Mutations in a minibinder against a GNAT family N-acetyltransferase

The target, from Gammaproteobacteria: MKIETAQQTDLANIQALVADTSEHDVLPLLSEEGRQVYQEHVVGSLASTLDPKTYVSIKAELDGQLVGYASLRDGNYLTHLFVSKSSQGSGLGKALLKALLSGTENEQVTLRSSINAVSFYQKHGFVATGPEDQVHGIRFVPMSWSSNNA

The 76-residue starting binder: NMKKKYIATLYLLNKDEKTGIYLFLLVLEDEKGDFIEPPELVERYKGESDEDFAKRIAAYIYEQFPNYELTIIIKN

Structure prediction before any mutation:
């Protein structure tokens, strides 16, 4: 397994990875029209993450296949962490996260975690900075990592 | 006093008639059309007006971007 900087030529493979990971978790929740909107915007947003002026973006390959993608905006905000279904539970998510955090010069990195991912980030040094708030209808937990505690 | 401007567009993805909760995709872009964050799933509550939904989403966005001028568009 090899982790390295993602390149513009990786875009199609990154888009396929993200689309595949959405098939089982999100798309069943959506109307037919909603699926088209979701895929168009979510997949389309990935092109901007390959601009090295704004993002640090890394990929993981296993036997020539893209199995992971992660990106960090402005050195302090984790925007993406995707692992193929075949590689979930293998420690790849941890490896990608550590690679991004070890490369940053910032003292803090923040993110918005899905409810299902909070325990993963907590195991890797992130601390919730606000509650899960159901009153707002937004299902996330804001979290922060500090280099001083790593 | 010119703030950077962001446009938040809320695209309807699904209506759950059992709960009355509507699922939207939040797309946050700068003036150039570049995505600020990955698109994100958000919910409008049962009985919540579009006006109150927009205010709540604005508050959510301002927690991270307090000094930006925000325009919110809801597409049903």
């Amino acid at each position: 397994m090899k982790i390295e900087t993602a390149q513009q030529t990786d875009l199609a493979n990154i888009q396929a990875l993200v689309a595949d990971t959405s098939e089982h978790d999100v798309l069943p929740l959506l109307s037919e029209e909603g699926r088209q909107v979701y895929q168009e915007h979510v997949v389309g947003s990935l092109a901007s993450t390959l601009d090295p002026k704004t993002y640090v973006s890394i990929k993981a390959e296993l036997d020539g296949q893209l199995v992971g993608y992660a990106s960090l905006r402005d050195g302090n905000y984790l925007t993406h962490l995707f692992v193929s279904k075949s590689s979930q539970g293998s420690g790849l998510g941890k490896a990608l996260l550590k690679a991004l955090l070890s490369g940053t010069e910032n003292e803090q990195v923040t993110l918005r975690s899905s409810i299902n991912a909070v325990s993963f980030y907590q195991k890797h040094g992130f601390v919730a900075t606000g509650p899960e708030d159901q009153v707002h209808g937004i299902r996330f937990v804001p979290m922060s990592w500090s280099s001083n505690n790593a | 006093n010119m703030k950077k401007k962001y446009i938040a567009t809320l695209y309807l993805l699904n209506k759950d008639e059992k709960t009355g909760i509507y699922l939207f995709l939040l797309v946050l872009e700068d003036e150039k059309g570049d995505f600020i964050e990955p698109p994100e799933l958000v919910e409008r509550y049962k009985g919540e007006s579009d006006e109150d939904f927009a205010k709540r989403i604005a508050a959510y966005i301002y927690e991270q971007f307090p000094n930006y001028e925000l325009t919110i568009i809801i597409k049903n």

The site spanned a helical face of the target (Leu30 to Ser48), strands bearing Arg73, Tyr77 and Arg112, and a loop running through Gly137, Arg139 and Phe140. All structures and effects here were computed, and none was measured. Each step mutated the baseline, the best binder up to that point, and was judged against it.

Step 1 combined F35E, P39R and E43Y. Phe35 had rested on target Gly44 and Ser45, Pro39 on target His41, Val42 and Ser45, and Glu43 had formed a salt bridge with target Arg139. The mutations were predicted to destabilize the complex greatly. No reliable pose emerged, but trading nonpolar contacts for charges while removing a salt bridge was a plausible cause.

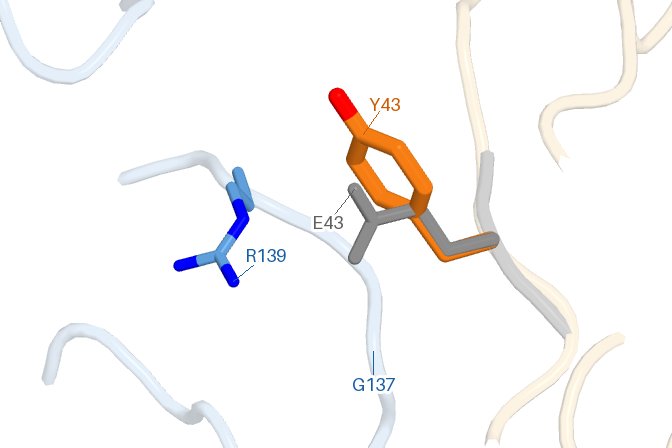
E43Y laid onto the earlier pose near target Gly137 and Arg139, with the old side chain gray, the new one orange and target residues blue. Throughout, dashed lines are the polar contacts of just the one model drawn; the text counts only contacts that most of the models share.

Step 2 paired I36E with Y62R. Ile36 had grazed target Tyr55 and Arg73, and Tyr62 had no steady target contact. The prediction was worse than the baseline, and the binder could not be placed with confidence. The old contacts offered little explanation.

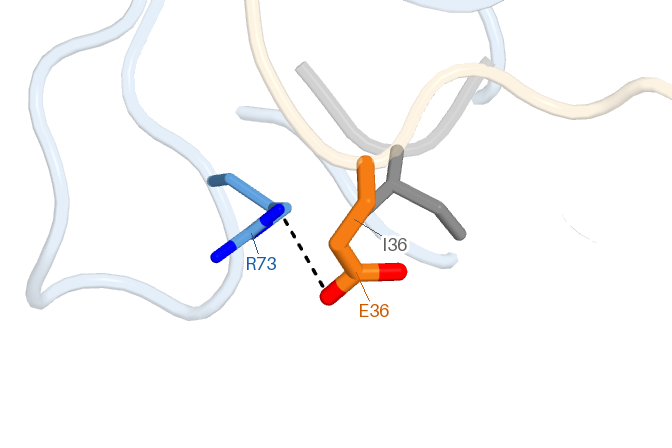
I36E beside target Arg73.

Step 3 made F35P, I36E and E37G in one loop. Phe35 and Ile36 sat as before, while Glu37 had hydrogen-bonded to target Tyr77 and paired with target Arg112. The predicted grip tightened greatly, and this became the baseline. Glu36 took over both interactions, Pro35 lay against target Ser45 and Ser48, and Leu41 gained a backbone hydrogen bond to target Arg139. Rigid proline and flexible glycine may have reshaped the loop to present the acid from a better position. Since I36E had also appeared in step 2, its effect seemed to depend on its companions.

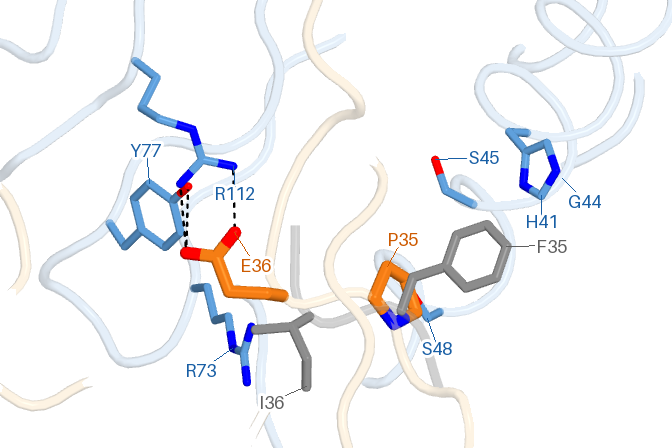
F35P and I36E with target Ser45, Ser48, Arg73, Tyr77 and Arg112.

Step 4 tried E43Q and I61R. Glu43 had held target Arg139 by charge and target Gly137 backbone to backbone, while Ile61 had brushed target Phe140. The variant was expected to be less able to bind. Gln43 only skimmed target His136, and Arg61 found no steady partner. Glutamine has nearly the shape of glutamate, which suggested that the charge mattered, although I61R may have contributed.

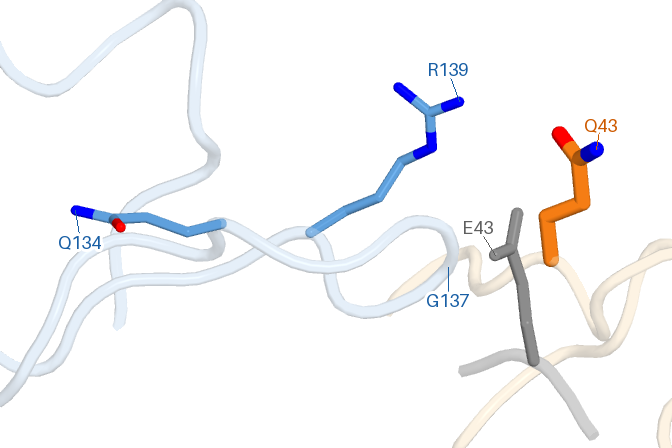
E43Q near target Gln134, Gly137 and Arg139.

Step 5 introduced P35E, E36I and G37L. Pro35 had met target Ser45 and Ser48, Glu36 had engaged target Tyr77 and Arg112, and Gly37 had made only glancing contacts. Predicted affinity fell. Glu35 hydrogen-bonded to target Ser45 and Leu37 leaned on target Tyr77 and Arg112, but the loop's salt bridge and two backbone bonds further along vanished. Nonpolar contact apparently could not replace them.

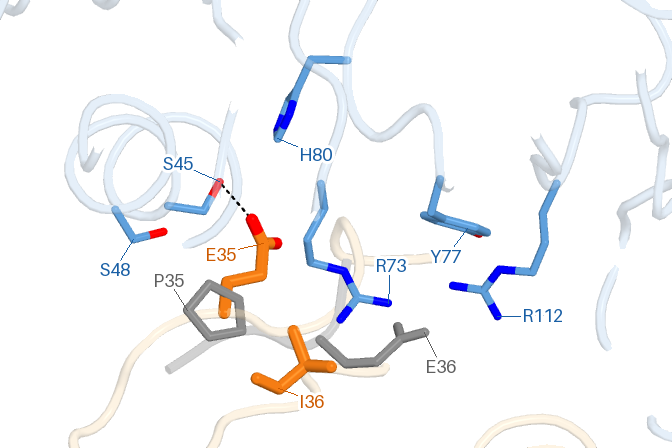
P35E and E36I with target Ser45, Ser48, Arg73, Tyr77 and Arg112.

Step 6 combined L13H and F65M. Leu13 had nestled among target Leu30, Gly34, Val37 and Tyr38, and Phe65 had lain against target Arg112. The modelled complex was strongly destabilized, with no dependable pose. Polar histidine probably suited that greasy patch poorly, though losing the Phe65 ring could also have hurt.

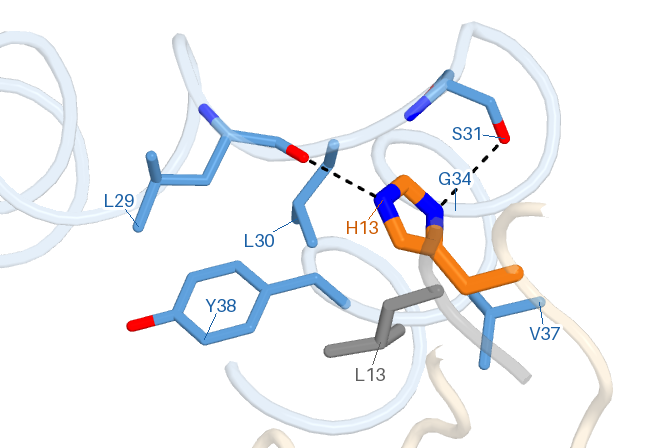
L13H among target Leu30, Gly34, Val37 and Tyr38.

Step 7 paired L12Y with P39G. Leu12 had no steady target contact, and Pro39 had touched target His41 and Val42. The prediction was better, and both mutations were carried forward. Tyr12 only grazed target Val37, and Gly39 had no lasting contact. Nearby, Pro38 reached target Val42 and Asp30 formed a salt bridge with target Arg73, while a few hydrogen bonds were lost. A more flexible loop may have let these neighbors settle.

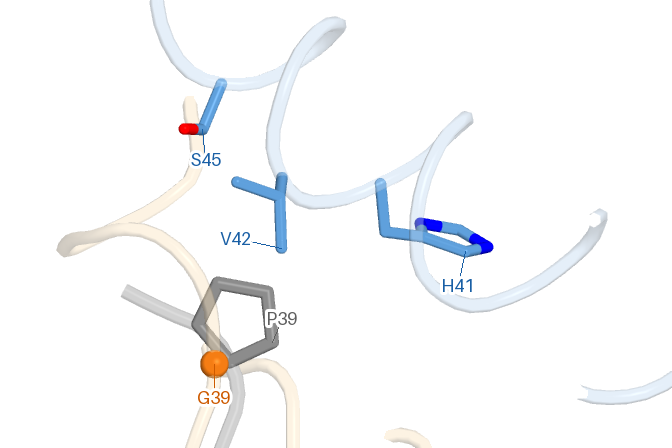
P39G near target His41, Val42 and Ser45.

Step 8 made L28M and E43K. Leu28 had brushed target Arg112, and Glu43 still paired with target Arg139. The computed grip loosened sharply, leaving no trustworthy pose. Lysine would have set a positive charge beside the arginine, making repulsion a likely factor.

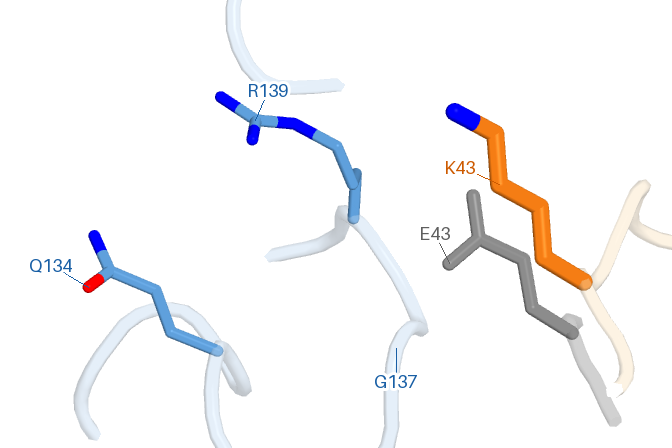
E43K near target Gln134, Gly137 and Arg139.

Step 9 tried F24Y and K55R, at positions with no steady target contact. The variant was predicted to be better able to bind and became the baseline. Neither new side chain engaged the target. Elsewhere, Leu26 gained contact with target Phe140 and Asp34 with target Tyr55, while other contacts lapsed. Any benefit was presumably indirect, and the contacts did not explain it.

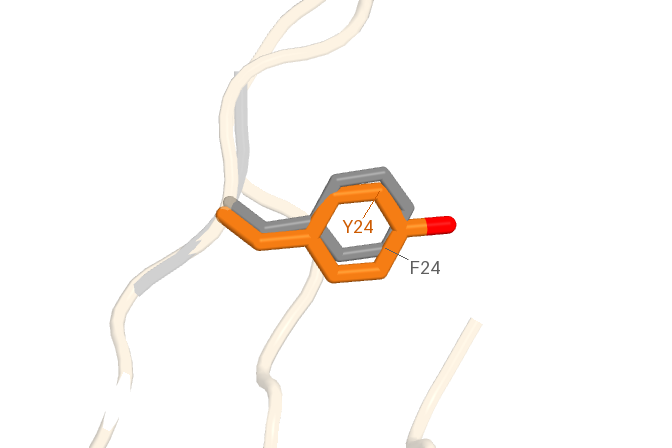
F24Y, with no target residue close enough to be drawn.

Step 10 introduced M2K and N67D, replacing loop residues that lacked steady target partners. Expected affinity stayed about the same, and the baseline was kept. The new charges also made no lasting contact, consistent with positions outside the interface.

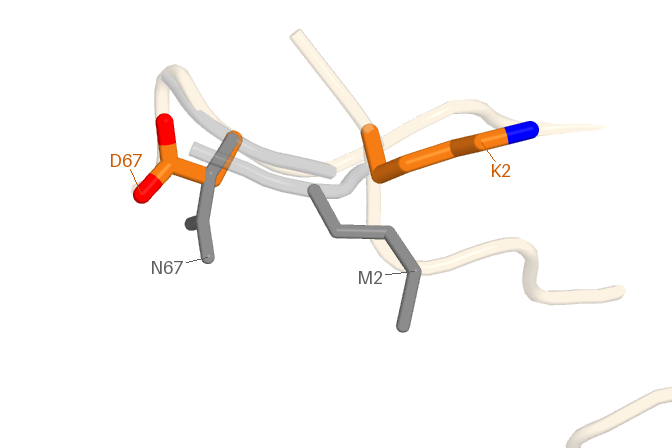
M2K and N67D, with no target residue close enough to be drawn.

Step 11 combined P35Q and G37E. Pro35 had rested on target Ser45 and Ser48, with backbone bonds to target Tyr55 and Arg73, and Gly37 had skimmed target Tyr77, Thr79 and His80. The pair was predicted to destabilize the complex severely. The pose shifted, with Gln35 bonding to target His41 and Glu37 bridging target Arg73 and Arg112. Binder contacts with target Tyr38, Arg139 and Phe140 were lost, so the new salt bridges seemed to come at the expense of the wider fit.

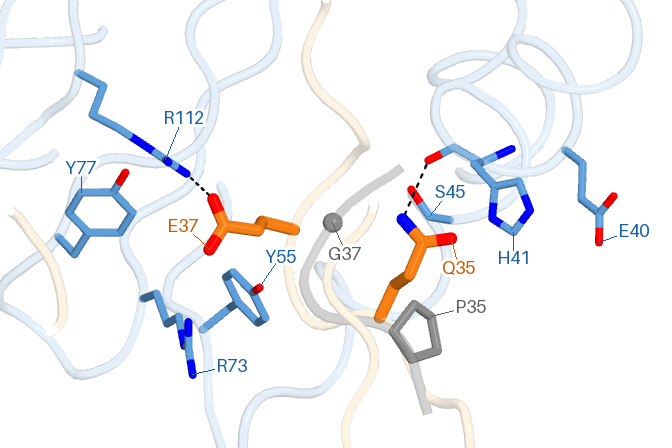
P35Q and G37E, with the old binder laid onto the new pose, near target His41, Ser45, Arg73 and Arg112.

Step 12 paired L23I with G37L. Leu23 had leaned on target Arg139, and Gly37 had lain just off target Tyr77, Thr79 and His80. The prediction was far worse, with no credible placement. Leucine may have crowded the loop or denied it a backbone shape that glycine allows, although L23I was not tested separately.

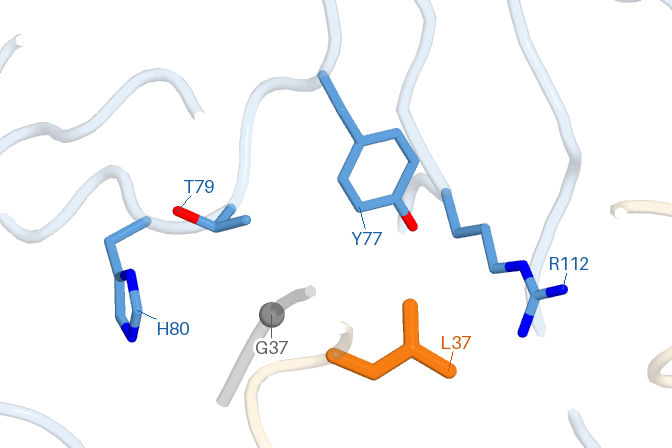
G37L near target Tyr77, Thr79, His80 and Arg112.

Step 13 made L13S and D30E. Leu13 had filled the patch between target Leu30 and Tyr38, and Asp30 had paired with target Arg73. The modelled grip weakened greatly, and the pose was uncertain. D30E preserved the charge, so the likelier culprit was serine, small and polar where leucine had supplied nonpolar bulk.

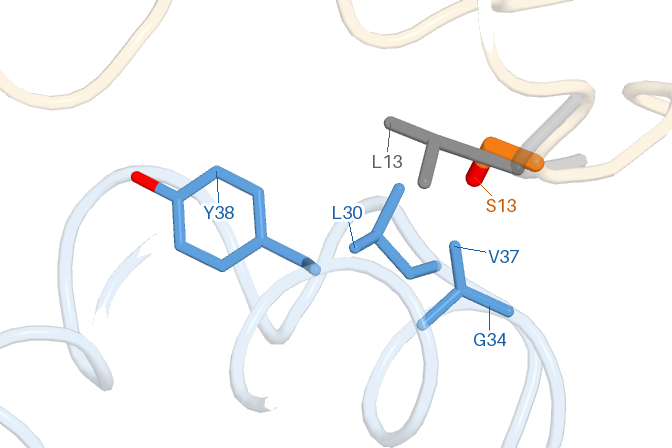
L13S laid onto the earlier pose among target Leu30, Gly34, Val37 and Tyr38.

Step 14 tried L41E and V42M. Leu41 had contacted target Val26 and Arg139, and Val42 had touched target Phe140. The variant was expected to be much less able to bind, and it gave no reliable pose. Burying a carboxylate near the valine would probably have been costly, and the longer methionine may have fitted poorly.

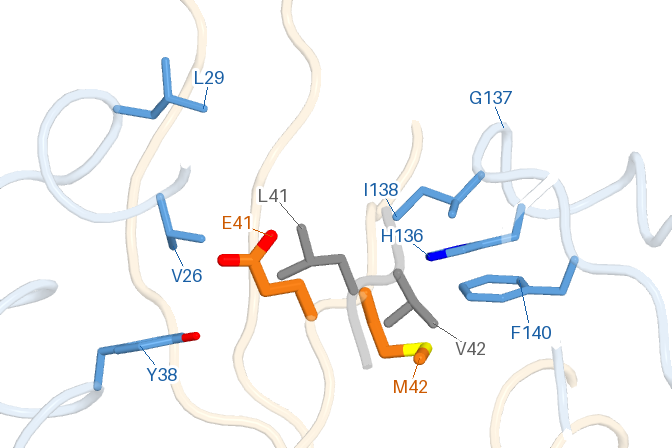
L41E and V42M with target Val26, Tyr38, Ile138 and Phe140.

Step 15 introduced G37F and E43I. Gly37 had sat close to target Tyr77, Thr79 and His80, and Glu43 had bonded to target Gln134, Gly137 and Arg139. Predicted affinity dropped steeply, and the binder found no convincing position. Added bulk in the loop, the missing acid, or both could have been responsible.

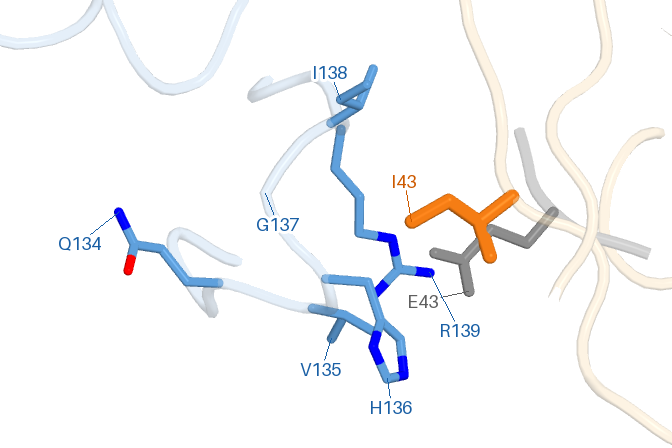
E43I near target Gln134, Gly137 and Arg139.

Step 16 combined K32F and E40L. Lys32 had grazed target Thr54, while Glu40 had lain against target Arg112 and Phe140 and formed a salt bridge with the arginine. The computed complex was greatly destabilized. Phe32 made no steady contact. Leu40 touched the same two residues without the salt bridge, suggesting that filling the space was not enough.

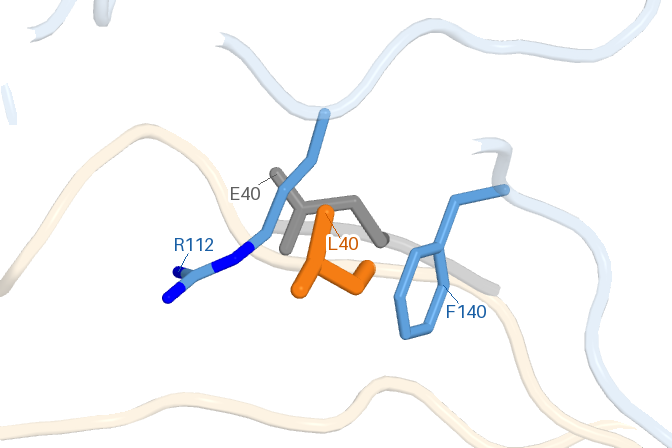
E40L with target Arg112 and Phe140.

The best design came from step 9 and carried L12Y, F24Y, F35P, I36E, E37G, P39G and K55R. It was predicted to bind far better than the start, with a confidently modelled interface.

Its sequence: NMKKKYIATLYYLNKDEKTGIYLYLLVLEDEKGDPEGPGELVERYKGESDEDFARRIAAYIYEQFPNYELTIIIKN

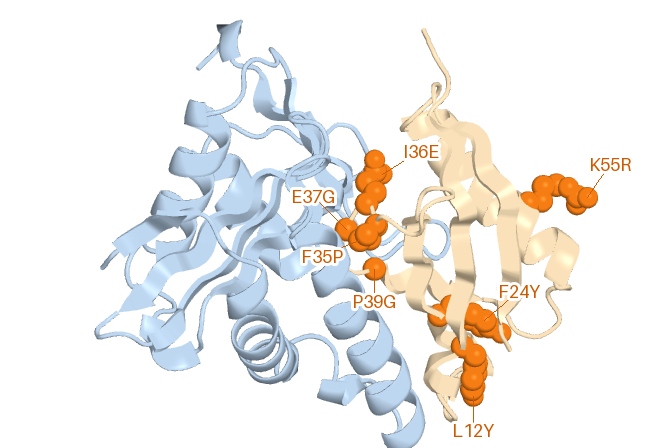
The final complex, with the target pale blue, the binder pale orange and side chains that differ from the start as orange spheres.

Because mutations always came in groups, preferences at single positions remained inferences. The predictions favored acids facing the target's arginines: binder Asp30 at Arg73, Glu36 and Glu40 at Arg112, and Glu43 at Arg139. They also favored nonpolar side chains, with binder Leu13 on the target's Leu30 to Tyr38 patch, Leu41 against target Val26 and Val42 against target Phe140. In the binder loop, the preferred arrangement was proline at 35 and glycines at 37 and 39, followed by backbone bonds from positions 41 and 43 to target Arg139 and Gly137. The predictions argued against polar residues at 13 or 41, losing the acid at 36, 40 or 43, and putting a side chain back at 37, even one that made new salt bridges.